User: An arginine juts from a loop of the target, a YopX protein domain-containing protein, beside a stretch of greasy loop residues. How does this minibinder meet that site?

Target: MLPMKVWDEQEKRMWFVQSLHIEDEWIRANDGSIYGEKKDLVRNFKLLYPTAQTDKNGQPIYQGDIVKVDNHPLQTKDIDNLNIKVGMDINGLYVVEYIEEEMAFVIGNLKPRAVIRHAEVVGNIYETPHLLEGES

Starting binder: NRFKAQRREAAKAKRKVRRIIRKLKKQGGKIPRNKRIIKKLRKHLKKLDEFEKLVDEDEKKQKELEKRLQ

This is the structural model for those sequences.
């Protein structure tokens, strides 16, 4: 089972959840090192859940991740360079979000299985929000 | 919803591919260049069908989850 992540707004740091204490509402988190540990109240963190999916390289995908979809087989292409253009607009940079009404994670406006085999995690909206600013 | 939107985009793409195939057949479906292009376009249609199947499977899973949470 993959751990949750938490974003610490005050320290501007991402942590992995080591334990969640429900009754007292606090989290023990770590940065993957022996001494990199933090304990703080749940309300001081933004909880980020794993999607239970991995990108094309086997990297776990989390809520808030930014994924790059590239070389999708249905992406619009010109057949034999004859100006015969077919396909869909799929390639791009997308944010992984949980949509509560759908009880599901989405990659932009797409369901994960439609694109995940051609997706690569390139960052997330907390540590690398600038990745989305160059899109227009 | 997102399933409907994805199906619409796939259906739109399929209609365009089929229209192009019909035009090539009118020009001459036996002409080697046209025959080769039609083959590639049919492969593209198959990939669009597979995409639609994934969308349908995901919709069924979501509907089952919604029933369990009622």
């Amino acid at each position: 089972m993959l751990p949750m992540k938490v974003w610490d707004e005050q320290e501007k740091r991402m942590w992995f959840v080591q334990s969640l204490h429900i009754e007292d509402e606090w989290i023990r988190a770590n940065d993957g090192s022996i001494y990199g540990e933090k304990k703080d109240l749940v309300r001081n963190f933004k909880l980020l859940y794993p999607t239970a999916q991995t990108d094309k390289n086997g990297q776990p995908i989390y809520q808030g991740d930014i994924v790059k979809v590239d070389n999708h087989p249905l992406q619009t292409k010109d057949i034999d360079n004859l100006n015969i253009k077919v396909g869909m607009d799929i390639n791009g940079l997308y944010v992984v979000e949980y949509i509560e009404e759908e009880m599901a994670f989405v990659i932009g406006n797409l369901k994960p299985r439609a694109v995940i085999r051609h997706a690569e995690v390139v960052g997330n909206i907390y540590e690398t929000p600038h990745l989305l600013e160059g899109e227009s | 919803n997102r399933f409907k939107a994805q199906r619409r985009e796939a259906a739109k793409a399929k209609r365009k591919v089929r229209r192009i195939i019909r035009k090539l057949k009118k020009q001459g479906g036996k002409i080697p260049r046209n025959k080769r292009i039609i083959k590639k376009l049919r492969k593209h249609l198959k990939k669009l069908d597979e995409f639609e199947k994934l969308v349908d499977e995901d919709e069924k899973k979501q509907k089952e989850l919604e029933k369990r949470l009622q």

Model: Every structure and outcome here is predicted by a model, and none comes from a binding measurement. The arginine is the target's R113, which pairs with E57 and D58 on the binder's second helix. Both binder helices cover the hydrophobic stretch. Below, residues numbered up to 70 are the binder's, and higher numbers are the target's.

User: The first round is R2L + R36N + I37W. R2 pairs with E102, R36 pairs with D80, and I37 rests against L82 and I84. What happens?

Model: It ranks far lower than the start, and the binder cannot be placed reliably. Lost salt bridges or an oversized tryptophan could be responsible.

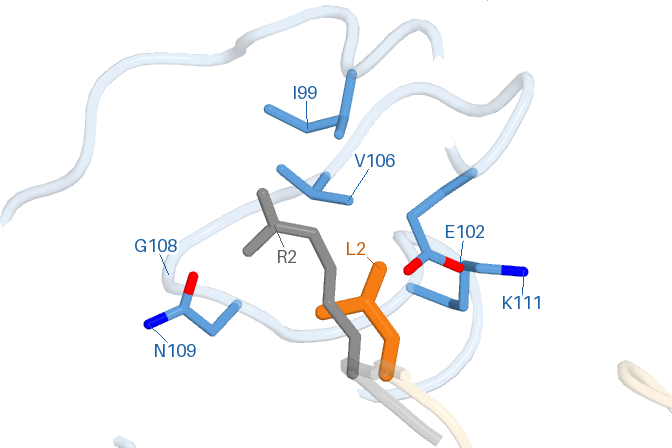
R2L near target E102 and V106, with the old side chain gray, the new one orange and target residues blue. Here and below, any dashes link polar atoms that lie close in one sampled model; only those that persist from model to model count as bonds in the text.

User: What about R2Y alone? That first-helix arginine also touches V106, N109 and K111.

Model: The ranking hardly moves. Tyrosine lies against I99, E102, V106 and N109, perhaps making up for the salt bridge through packing.

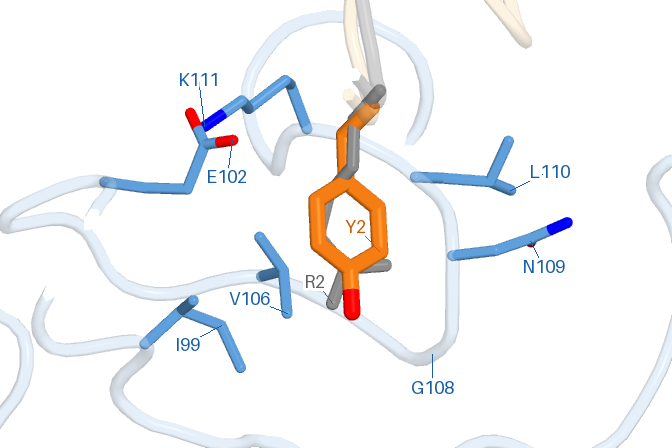
R2Y beside target I99, E102 and V106.

User: And E9K + K47Q + L69H? E9 grazes M88, K47 touches P73 and L74 near K77, and L69 meets M103.

Model: This ranks higher and becomes the running best. Q47 keeps L74, K9 and H69 keep their predecessors' partners, and Q6 and H44 gain hydrogen bonds to the target backbone. Relieving repulsion from K77 may help, though no edit is isolated.

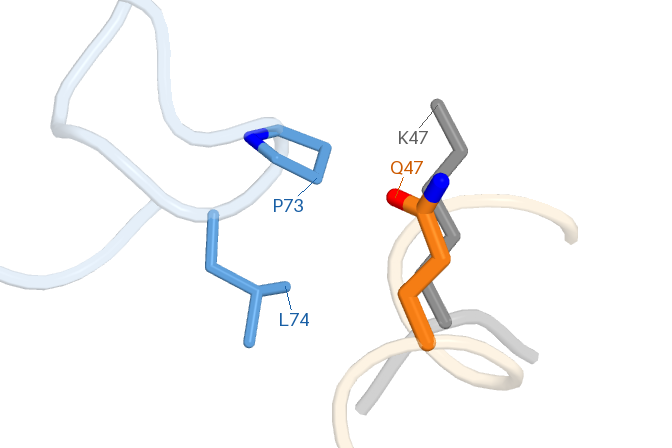
K47Q beside target P73 and L74.

User: K61 sits near the like-charged R113. What does K61Y do?

Model: It ranks level with the running best and is not kept. Tyrosine finds no lasting contact, so removing this positive charge seems insufficient.

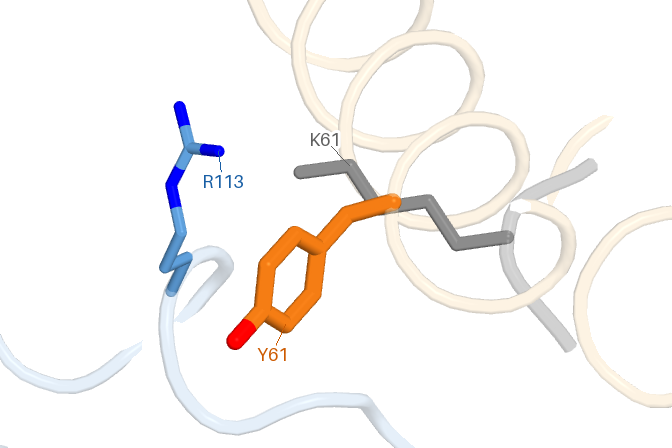
K61Y near target R113.

User: Next is K9Y + K40L + Q62M. K9 skims M88, K40 pairs with D80, and Q62 touches E102 and hydrogen-bonds to K111.

Model: The modelled interaction gets much weaker. Y9 settles against M88 and bonds to the D89 backbone, but L40 loses the salt bridge and M62 the hydrogen bond. Those polar losses probably outweigh the gains.

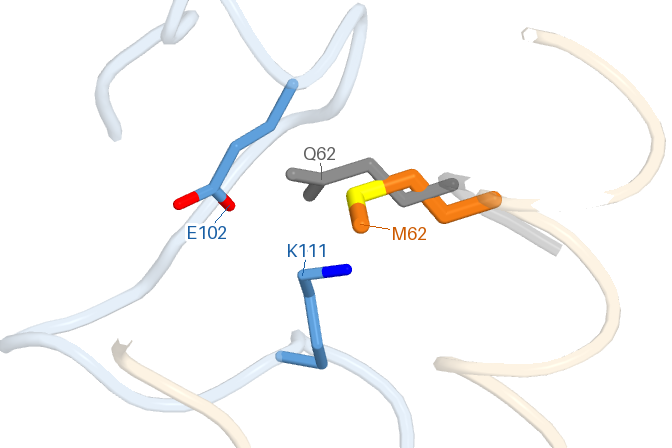
Q62M beside target E102 and K111.

User: How about R2H + K9L + D58N? R2 pairs with E102, K9 brushes M88, and D58 pairs with R113.

Model: That is computed to be strongly unfavorable. H2 hydrogen-bonds to E102, L9 stays peripheral, and N58 touches R113 without a salt bridge. Losing the charge pairs is a plausible cause.

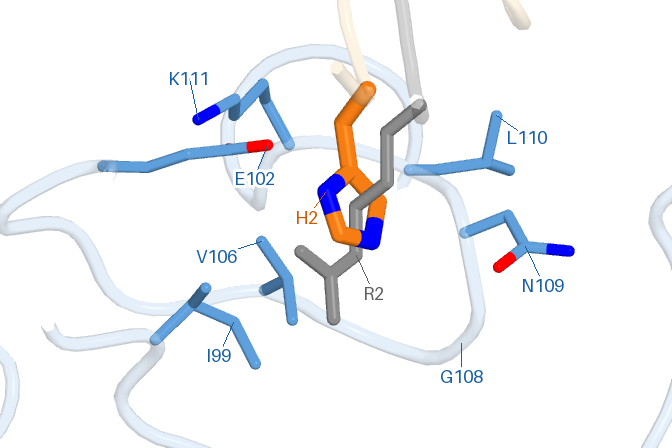
R2H near target E102, V106 and N109.

User: And A13V + I37F + F51I? A13 grazes G87 and M88, I37 contacts I79, L82 and I84, and F51 nestles among L74, M88 and A114.

Model: It ranks far lower, with no dependable placement to inspect. These hydrophobic positions may need a particular shape as well as greasiness.

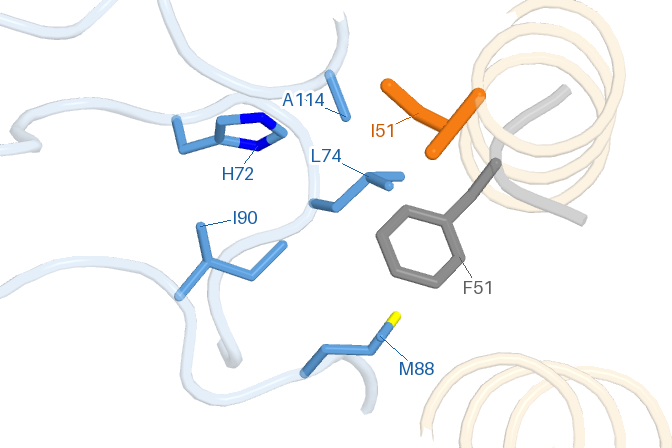
F51I among target L74, M88 and A114.

User: What of R2V, replacing the arginine that meets E102 and V106?

Model: The modelled interaction is essentially unchanged. Valine touches E102, V106 and K111, and its backbone bonds to E102, suggesting this salt bridge is replaceable. R2 stays.

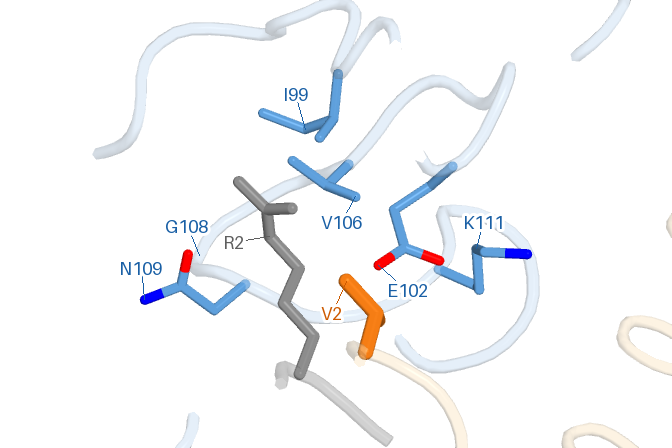
R2V beside target E102, V106 and K111.

User: Consider Q6W + K9S + H44F. Q6 and H44 bond to the backbones of K111 and G87 respectively, while K9 skims M88.

Model: It ranks about the same and is set aside. W6 covers M88, N109 and L110, F44 meets L74 and G87, and S9 remains marginal. Aromatic packing may offset the lost hydrogen bonds.

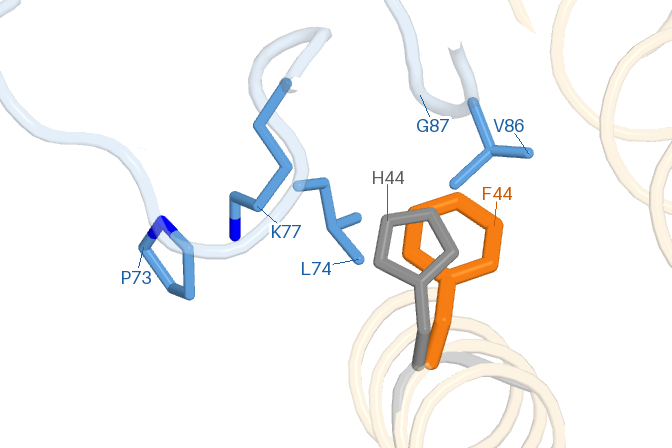
H44F near target L74, V86 and G87.

User: L54 leans against R113 and A114. How does L54D fare?

Model: The edit is computed to be favorable and joins the running best. Aspartate keeps both neighbors and adds a salt bridge to R117. An acid likely suits this arginine-rich loop better than leucine does.

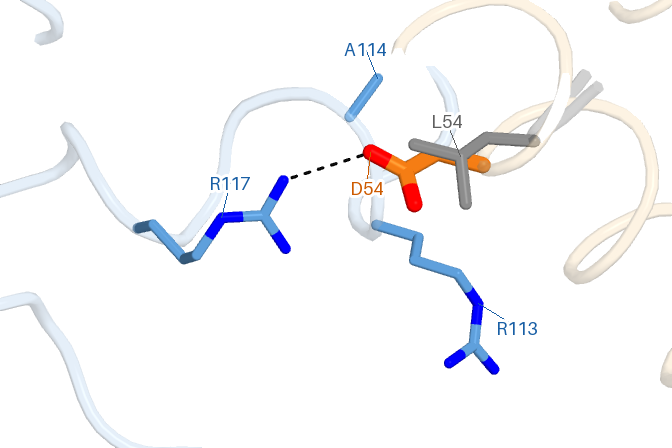
L54D beside target R113, A114 and R117.

User: Then R2S + D54H + D58S? The old residues pair with E102, R117 and R113, in that order.

Model: The design ranks far lower. S2 hydrogen-bonds to E102, while H54 and S58 hardly reach the target. Stripping these salt bridges together probably explains the drop.

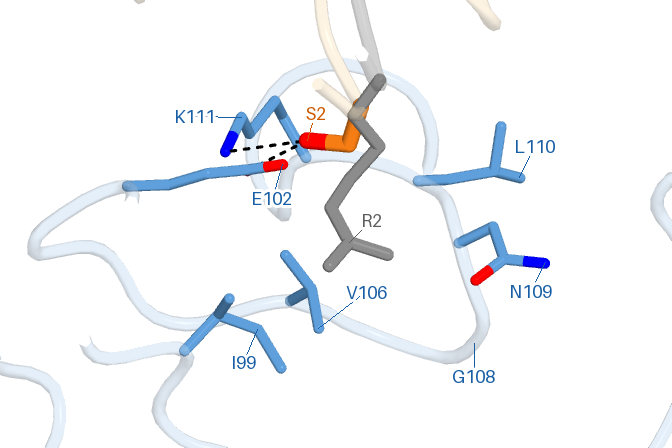
R2S near target E102 and K111.

User: What about A13L + R33V + D58N? A13 touches M88, R33 touches L82, and D58 holds R113 by both charge and backbone.

Model: The modelled interaction becomes far weaker. L13 keeps M88, but V33 nearly leaves L82 and N58 retains only K111. Releasing R113 may contribute, though R2 also loses its salt bridge.

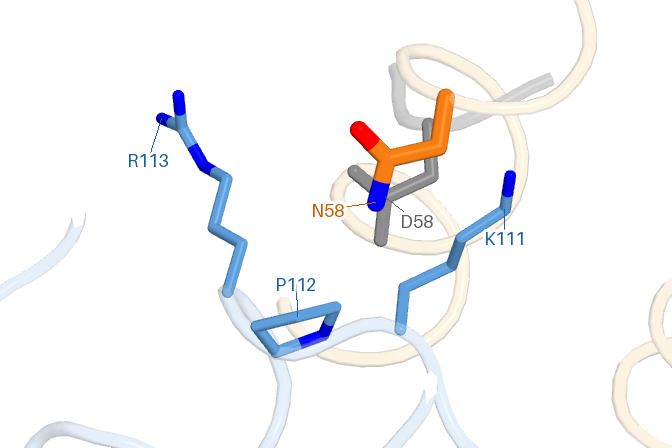
D58N beside target K111, P112 and R113.

User: And H44F + D58S + H69Q? H44 contacts L74, V86 and G87, D58 engages K111 and R113, and H69 meets M103.

Model: This is computed to be unfavorable. F44 adds K77 but forfeits the G87 hydrogen bond, S58 only brushes K111, and Q69 has no stable partner. The missing acid is again a suspect.

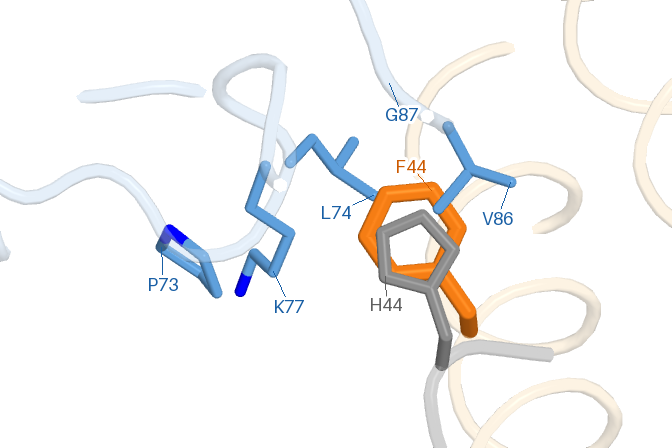
H44F among target L74, K77 and V86.

User: Next comes Q6R + Q47K + D54H. Q6 meets L110 and the K111 backbone, Q47 touches L74, and D54 pairs with R117.

Model: It is computed to be roughly neutral, so the running best stands. R6 bonds to the N109 backbone, K47 adds P73, and H54 makes a backbone hydrogen bond with R113. These may compensate for losing R117.

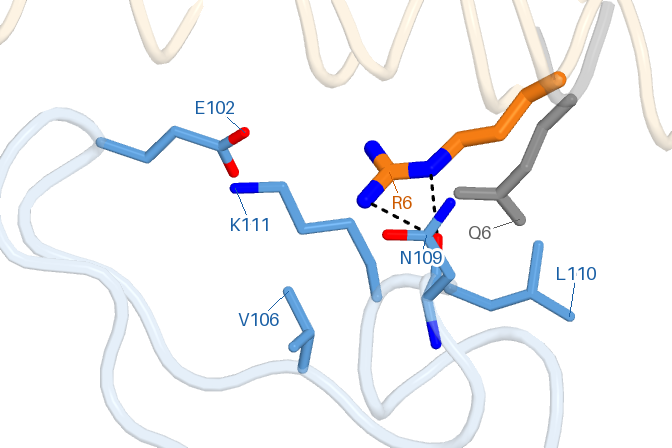
Q6R near target N109, L110 and K111.

User: How about R2Y + D58E + K61E? R2 pairs with E102 but lies near K111, D58 pairs with R113, and K61 sits close to that same arginine.

Model: The modelled interaction gets stronger, and the edits carry forward. Y2 rests on V106, N109 and K111. E58 loses its salt bridge but keeps the R113 backbone bond, while E61 and E57 pair with R113. Turning repulsion into attraction is a likely reason, although the credit cannot be divided.

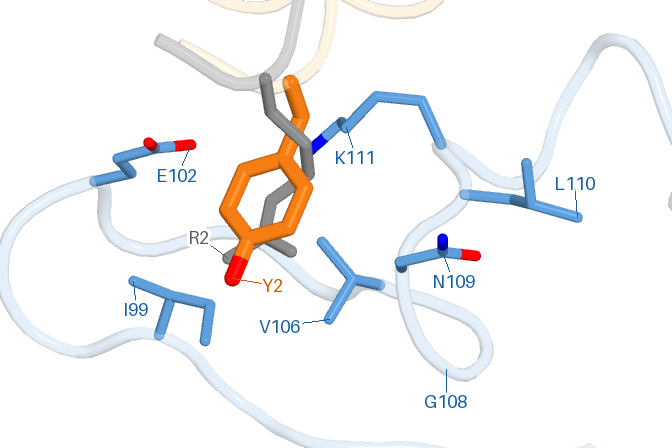
R2Y beside target V106, N109 and K111.

User: And Y2R + H44L + E58S? Y2 lies along V106, N109 and K111, H44 meets L74, V86 and G87, and E58 contacts K111 and R113.

Model: It ranks lower. R2 regains the E102 salt bridge, but L44 keeps only V86 and S58 scarcely reaches K111. Lost packing and backbone hydrogen bonds probably cost more than the arginine returns.

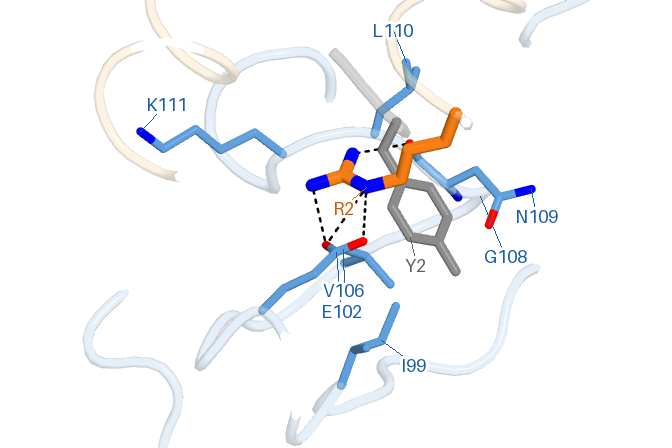
Y2R near target E102 and N109.

User: Which design is best overall?

Model: It carries R2Y + E9K + K47Q + L54D + D58E + K61E + L69H, ranks far higher than the start, and has a confidently predicted interface.

Its sequence: NYFKAQRRKAAKAKRKVRRIIRKLKKQGGKIPRNKRIIKKLRKHLKQLDEFEKDVDEEEKEQKELEKRHQ

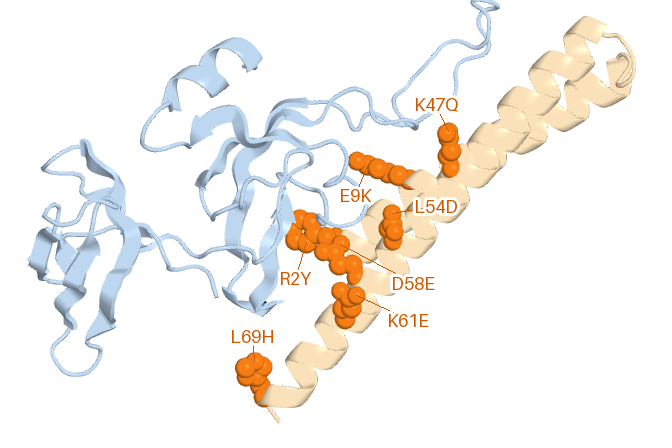
The final complex, with the target pale blue, the binder pale orange and side chains that differ from the start as orange spheres.

User: So what does this target want from a binder?

Model: The predictions favor acids at binder positions 54, 57, 58 and 61, facing the target's R113 and R117. Only the acid at 54 is shown to help by itself. Every round that neutralizes 58 ranks lower, though always alongside other edits.

Over the hydrophobic loop, the favored design keeps A13, V17, I20, I37, L48 and F51, with K40 pairing with D80. Polar Q6, H44 and Q62 supply hydrogen bonds, and neutral Q47 avoids facing K77 with a like charge. Position 2 is tolerant, accepting arginine, tyrosine or valine.

With the caution that grouped edits require, the predictions argue against bulky aromatics at 37, short neutral side chains at 58, and trading the polar residues at 40 and 62 for greasy ones.